Swaps in a minibinder against a bacterial cyclase

The target is a bacterial cyclase with this sequence: MDLCIVVHIKSTYDSWKAIFDKDPGGRNSFVDESRTRVGKVDDNMAMVQLFDVDMQKMAMMMNDPNSPVKAIMEEHVLKQEIYTITKMAPPGS

The starting binder, 66 residues long, is: EFSFFELLRRYKNVILELYGDGEVVDAEPLPGFGTEDPSPEVRAFFRMLRRQRRRIRSLLRYLRSQ

Predicted starting complex, target first:
């Protein structure tokens, strides 16, 4: 499953991005990390694209009480929105 | 409520980085992952991206040339 996650950042984009890049939740084990992309909307908002997501493993990581991700989310993230994405063909070119 | 130019201006960097030539996506909210309700502005952005991608490409090409 391919996802776009809209991250509403309560700290700053650069501080959040530095932690995101360290992959503290181990997302490389349940997404195709070679295709992961991050776009900056502003200092308080980013869009993350994840590809070939194993939804069960992602849910297990989000529910893991031993994961550092929960504390990081509480410090840096106000909220997230998740969208499924499907790549569209370019209009008739 | 959300004008094309306001959305383009706010999301310009994301459009350039993630939605360059040929990488337009159809995005649907995925409820029930402990996520917040979809914001109206983000939904409007994805709707604009889907519906006006030729116009967006033309404007981005122009803006990149400046």
């Amino acid at each position: 499953m391919d996802l776009c996650i809209v991250v509403h950042i309560k700290s700053t984009y650069d501080s959040w991005k530095a932690i995101f890049d360290k992959d503290p939740g181990g997302r490389n084990s349940f997404v195709d990390e070679s295709r992961t992309r991050v776009g900056k909307v502003d200092d308080n908002m980013a869009m993350v694209q994840l590809f070939d997501v194993d939804m069960q493993k992602m849910a297990m990581m989000m529910n893991d009480p031993n994961s550092p991700v929960k504390a990081i989310m509480e410090e840096h993230v106000l909220k997230q929105e998740i969208y499924t994405i499907t790549k569209m063909a370019p209009p008739g070119s | 409520e959300f004008s094309f130019f306001e959305l383009l201006r706010r999301y310009k960097n994301v459009i350039l980085e993630l939605y360059g030539d040929g990488e337009v996506v159809d995005a649907e909210p995925l409820p029930g992952f402990g996520t917040e309700d979809p914001s109206p502005e983000v939904r409007a952005f994805f709707r604009m991206l889907r519906r006006q991608r030729r116009r967006i490409r033309s404007l981005l090409r122009y803006l990149r040339s400046q």

Every structure and effect reported here comes from computational prediction rather than measurement.

The first variant carries F5E, and predicted affinity is essentially unchanged. Neither phenylalanine nor glutamate makes a lasting target contact from this site in the binder's first helix, which probably explains why a charge can replace a ring. The starting design remains the current lead.

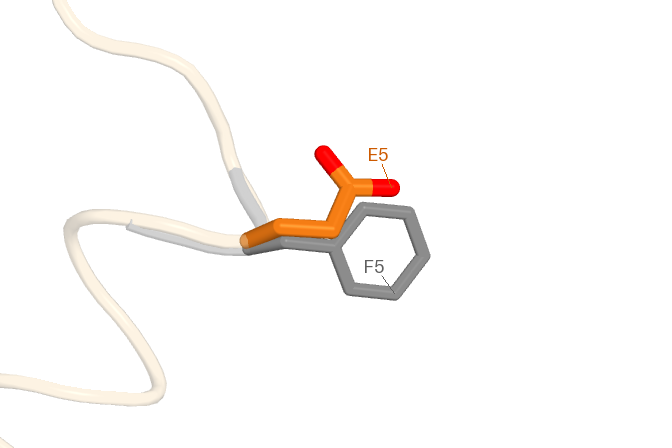
F5E, with the old side chain in gray and the new in orange; target residues, blue in close-ups, are too distant to appear here. These views use one predicted model apiece and draw its polar contacts as dashes; some don't hold up in repeat predictions, and the text doesn't count them.

V25A, in the binder's strand, leaves the modelled interaction about as strong and is not kept. Valine rests against target I85 and T86, whereas alanine reaches only I85. The two extra methyl groups of valine apparently contribute little.

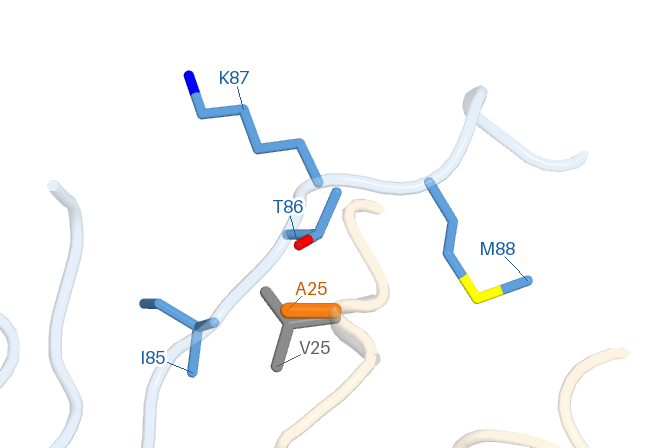
V25A beside target I85, T86, K87 and M88.

With I56F, in the third helix, predicted affinity increases, and this variant becomes the current lead. Neither residue holds a contact with the target. Elsewhere, binder L18 gains target V38, and binder E23 trades its salt bridge with target R37 for contact with K87. An indirect effect on the binder's fold or seating is possible, but the contacts do not establish a cause.

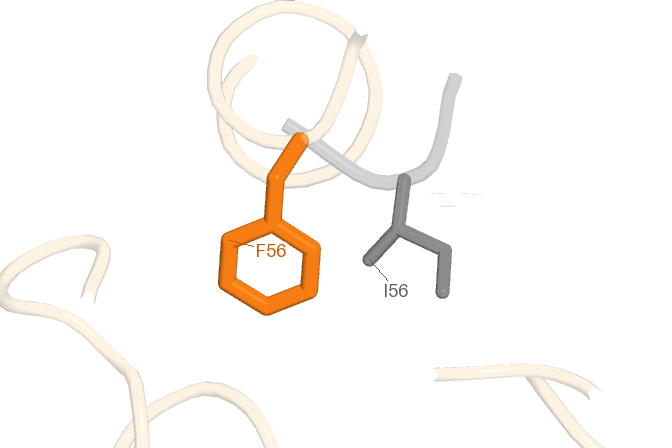
I56F, with the old binder laid onto the new pose.

F33P makes no appreciable difference to predicted affinity and is set aside. The phenylalanine, in the loop after the strand, lies against target M55, M58, A59, M62 and I82, and proline gives up all of these. This hydrophobic patch therefore seems less important than its extent suggests.

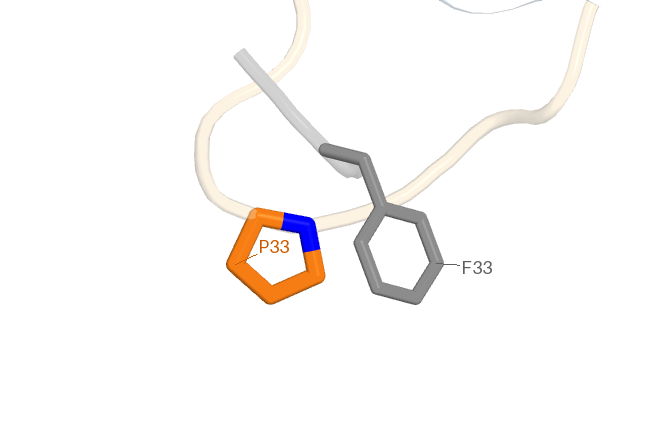
F33P, with the old binder superimposed on the new pose.

The modelled interaction holds steady with T35N, in the same loop. Threonine touches target E81, while asparagine also reaches target I82 and hydrogen-bonds to its backbone. The new bond may only repay the cost of taking the amide out of water, and threonine stays.

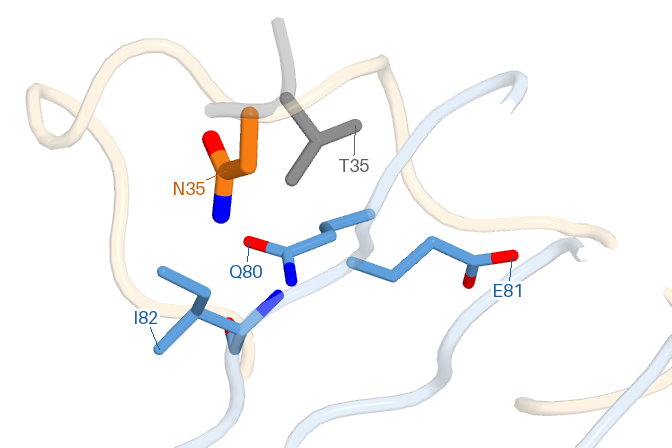
T35N next to target Q80, E81 and I82.

V25T makes the modelled interaction stronger and joins I56F in the current lead. Threonine keeps valine's contact with target T86 but, in this structure, not that with I85, so added contacts are not the explanation. Both residues have the branched shape that suits a strand, and a hydroxyl may sit more comfortably than a methyl at a partly exposed site.

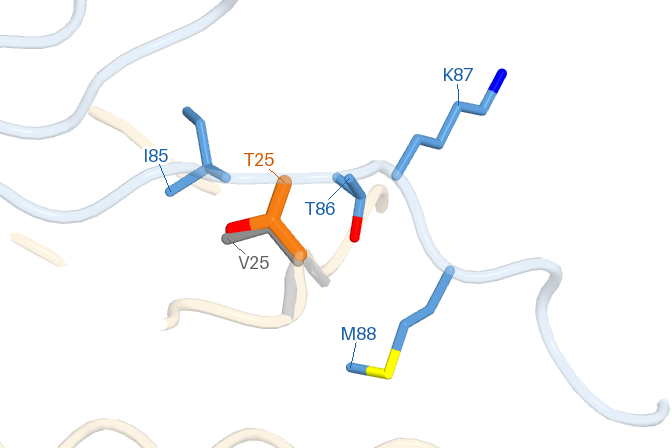
V25T alongside target I85, T86, K87 and M88.

Combining L18Y, E28Q, E36D and R57Q decreases predicted affinity sharply, and the set is discarded. In the first helix, L18 fits against target R37, V38, G39, M47 and Q49. Tyrosine retains these neighbors and adds hydrogen bonds to the target backbone, though its larger, more polar ring may unsettle the helix. The shorter D36 loses the loop's contact with target K79 and its backbone bond to Q80. Binder Q28 preserves the bonds to target T84, and position 57 stays off the interface. Positions 18 and 36 are thus the likelier causes, but neither is isolated.

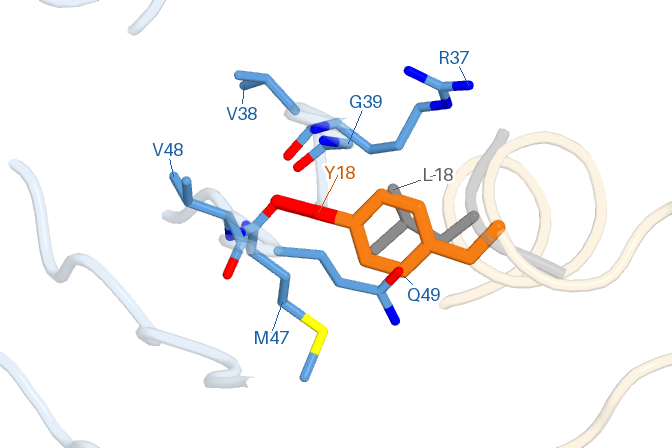
L18Y among target R37, V38, G39, M47, V48 and Q49.

R43L, in the second helix, is neutral for predicted affinity and is not adopted here. Arginine and leucine each only graze target Y83, so removing the charge alters little at the interface.

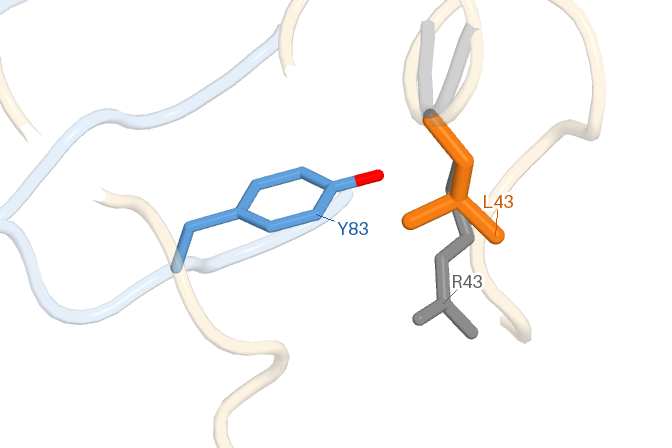
R43L near target Y83.

The modelled interaction gets weaker when R10L, A27F, T35Y and F46V are made together, so the current lead stands. Binder L10 cannot form arginine's salt bridge with target D42, Y35 loosens the contact with target E81, and V46 no longer reaches target C4 and Y83. On the strand, F27 spreads over target C4, M47, Y83 and I85, where alanine touched only Y83. The new ring covers some of the surface that binder F46 vacates, apparently without making up for the combined losses.

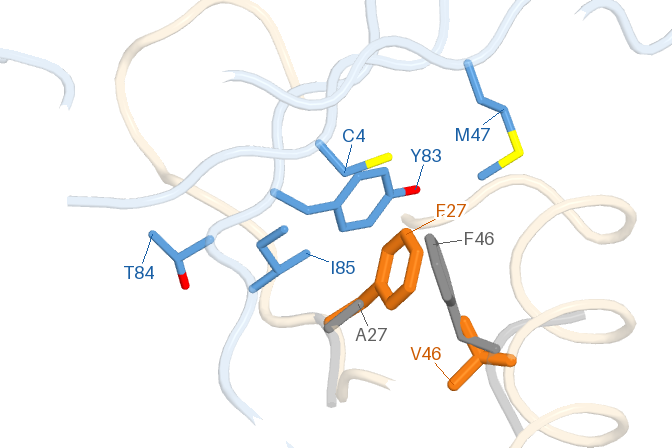
A27F and F46V with target C4, M47, Y83, T84 and I85.

For the variant with D37E, P38K, R43L and L59I, predicted affinity increases, and all four swaps enter the current lead. In the loop, K38 settles against target E81, which proline only brushed, and a positive side chain plausibly suits that acidic neighbor. Binder L43 now leans on target Y83, while E37 stays marginal and I59 makes no lasting contact. Binder T35 also gains contact with target K79 and a backbone hydrogen bond to Q80. A better-seated loop is a reasonable inference, although no single swap can be credited.

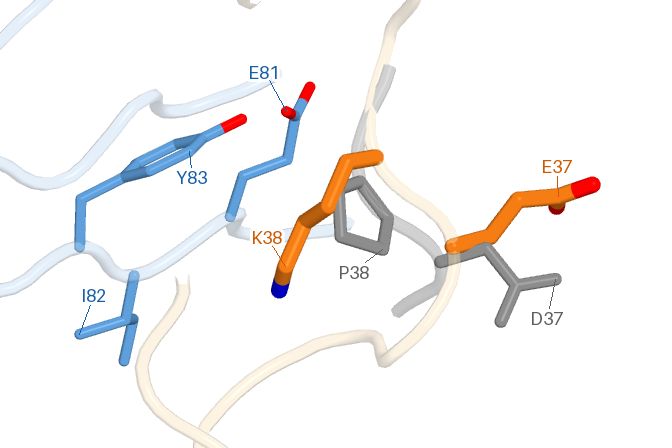
P38K and D37E near target E81, I82 and Y83.

V24T, T25V, A27I and E37S together make the modelled interaction much weaker and are dropped. Binder T24 keeps its backbone bond to target M88 but loses valine's packing there. V25 reverses an earlier favorable swap, I27 adds target I85 to its contact with Y83, and S37 remains peripheral. Binder T35 loses its hold on target K79 and Q80, suggesting that the changes disturb the alignment of strand and loop.

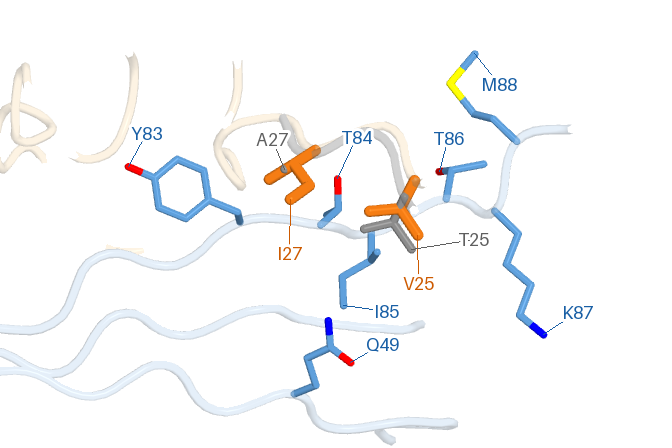
T25V and A27I facing target Q49 and Y83 through M88.

A large decrease in predicted affinity follows L18W, E23Y, S39N and R54L, and none is retained. Tryptophan reaches target C4 and V48 but gives up leucine's contact with V38 and backbone bond to R37. Binder Y23 still touches target K87 but has no charge for a salt bridge, and the bridge from binder D21 to target R37 also disappears. Binder N39 hydrogen-bonds to target E81 and Y83, and L54 stays on target P91. Bulk at position 18 and the lost charge pairs are plausible causes.

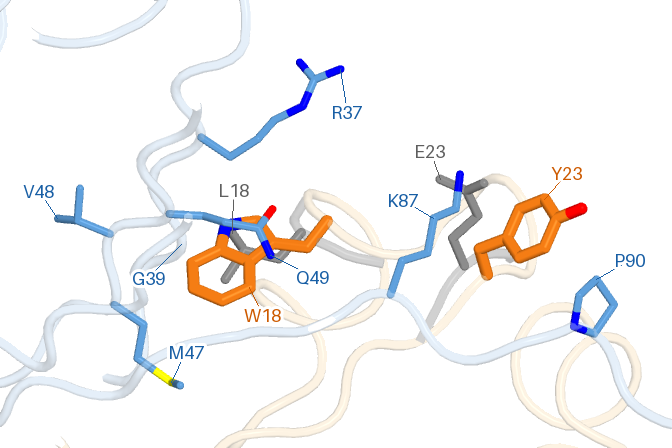
L18W and E23Y with target residues including R37, M47, Q49 and K87.

With E17D, T25V, A27I and K38S, the modelled interaction gets far weaker, leaving the current lead in place. Binder D17 is as marginal as the glutamate was, V25 loses target T86, and I27 touches only target Y83, as alanine did. Serine at 38 largely gives up target E81, and binder T35 again loses its backbone bond to target Q80. Two sharply weaker predictions now share T25V and A27I, which casts suspicion on the pair without separating its members.

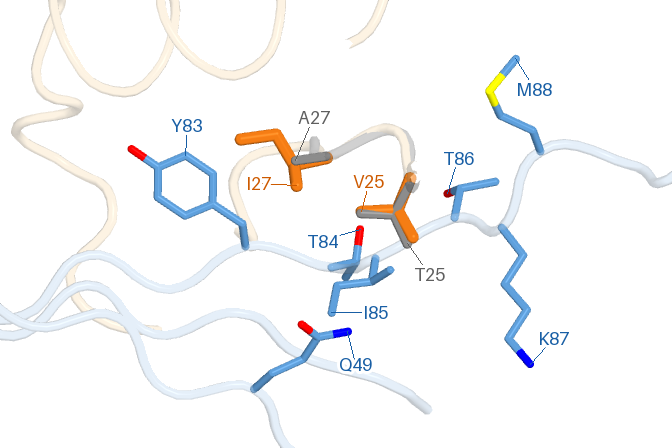
T25V and A27I opposite target Q49 and the stretch from Y83 to M88.

Y19F, F33L, E37D and R53P lower predicted affinity steeply and are not carried forward. Proline removes the contact of binder R53 with target M88 and may distort the backbone after the second helix. Leucine at 33 keeps target I82 but shifts from M55 and M58 to A59 and M62, while binder positions 19 and 37 stay at the fringe. Binder E23, T25 and D26 also lose contacts with target K87, T86 and M88, respectively. Since F33P was tolerated, loosening around target M88 seems the better explanation.

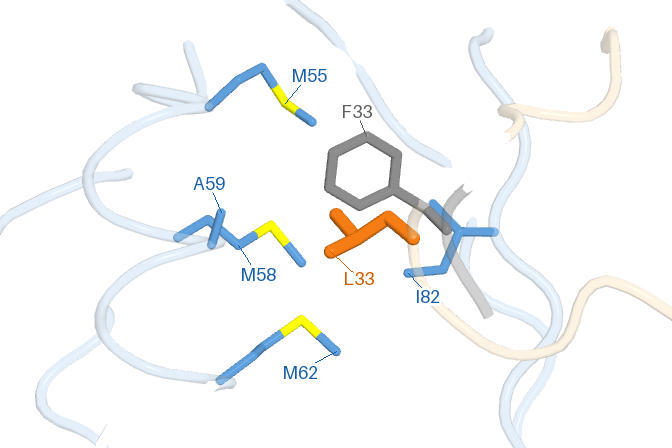
F33L against target M55, M58, A59, M62 and I82.

The variant carrying Y11E, E23F, D26G and R50Y has a much weaker modelled interaction and is rejected. Binder Y11 covers target V41, M45 and M47, a nonpolar patch that charged glutamate mostly abandons, and neighboring binder R10 loses its salt bridge with target D42. Binder F23 touches target K87 and P90 but forfeits the charge pair with K87. Binder G26 keeps its backbone bond to target T86, yet both it and Y50 lose their packing against target M88. Both ends of the interface suffer, so the loss cannot be assigned to one swap.

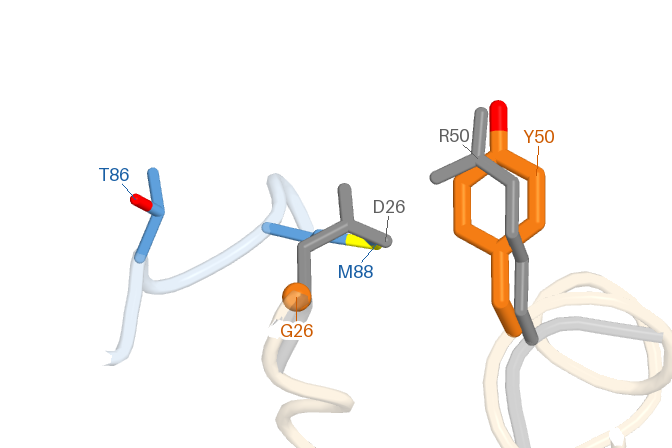
D26G and R50Y beside target T86 and M88.

Predicted affinity stays about level with A27Q, which is not kept. Glutamine rests on target Y83 just as alanine does. The position can evidently take a longer side chain, so any penalty from isoleucine would more likely reflect its branching or its companion swaps than size alone.

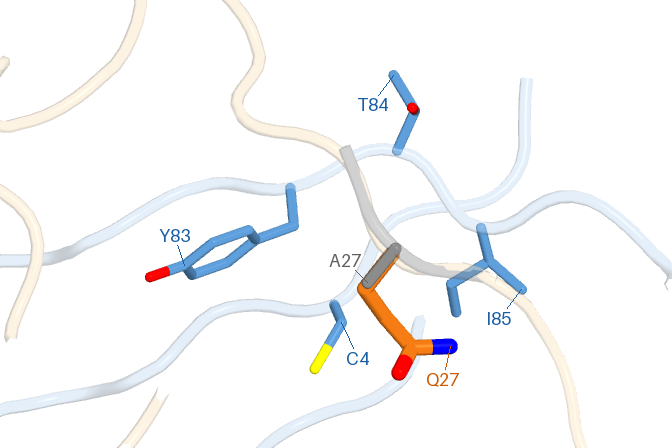
A27Q with target C4, Y83, T84 and I85.

E17R neither strengthens nor weakens the modelled interaction noticeably, and glutamate remains. Both side chains only skim target R37, V38 and G39 from the first helix, which is probably why reversing the charge matters so little.

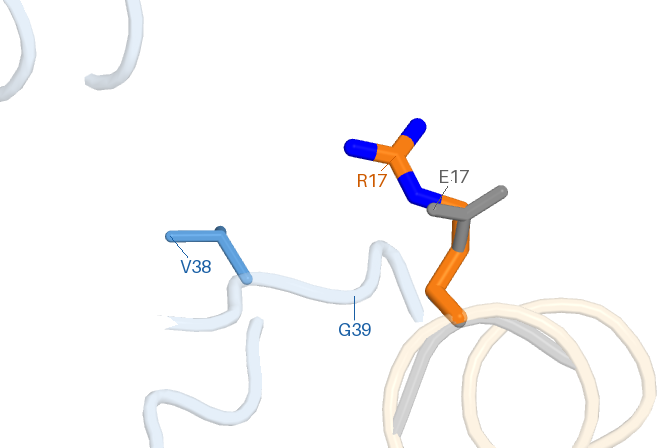
E17R near target V38 and G39.

After L43K, predicted affinity is much the same, and leucine is retained. Lysine loses the contact with target Y83. Together with the neutral result for R43L alone, this suggests that position 43 contributes little by itself.

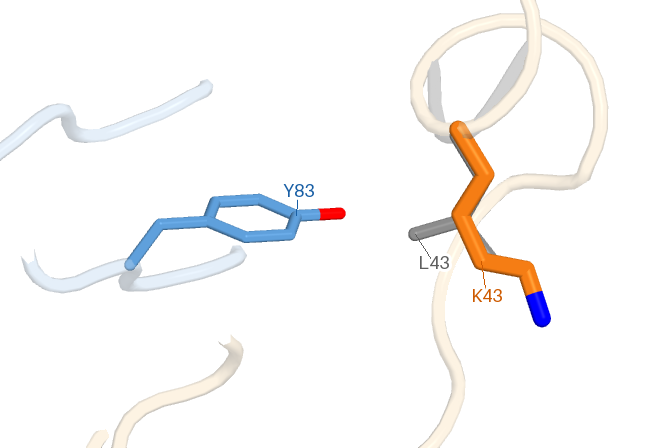
L43K next to target Y83.

D26S has no clear effect on the modelled interaction, so aspartate stays. Serine preserves the backbone pairing with target T86 and the contact with M88, and adds a hydrogen bond to the T86 backbone. The negative charge at this strand position appears dispensable.

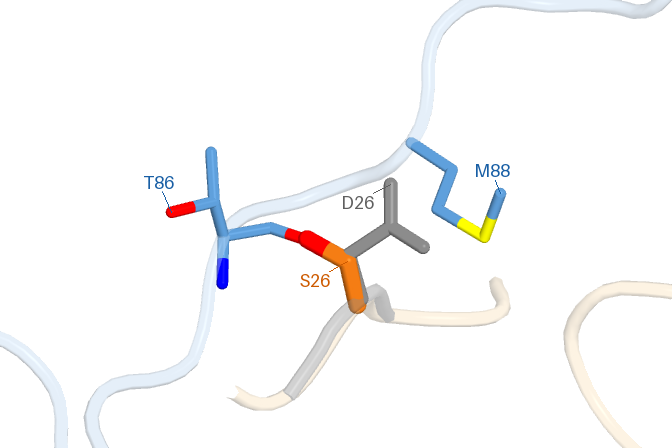
D26S alongside target T86 and M88.

The best design overall carries V25T, D37E, P38K, R43L, I56F and L59I. Its predicted affinity is far higher than that of the starting binder, and its interface is modelled with confidence. Its sequence is: EFSFFELLRRYKNVILELYGDGEVTDAEPLPGFGTEEKSPEVLAFFRMLRRQRRRFRSILRYLRSQ

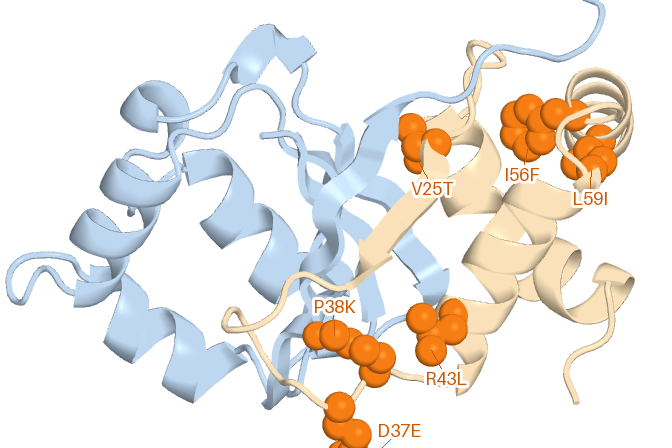
The final complex, with the target in pale blue, the binder in pale orange and side chains that differ from the start as orange spheres.

The predictions favor a binder that pairs its backbone along the target's strand, with binder positions 24, 26, 28, 30 and 35 bonding to target M88, T86, T84, I82 and Q80, respectively. Threonine is preferred at binder position 25, while 26 accepts aspartate or serine and 27 accepts alanine or glutamine. Beside this pairing, aromatic and aliphatic side chains cover the target's sheet: binder Y11, V14, L18 and F45 gather around target M47, and binder V42 and F46 meet target Y83. At the rim, binder R10, D21, E23 and K38 face opposite charges on target D42, R37, K87 and E81, and binder R50 and R53 lie against target M88. Phenylalanine is favored at binder position 56 despite lying off the interface, whereas positions 5, 17, 33 and 43 tolerate the swaps tried.

The predictions disfavor variants that put a large aromatic at binder position 18, a negative charge at 11, a small residue at 46, proline at 53, or valine at 25 with isoleucine at 27, as well as those that break the rim salt bridges or loosen the packing around target M88. These cautions come from swaps made in groups, so they are less certain for any one position.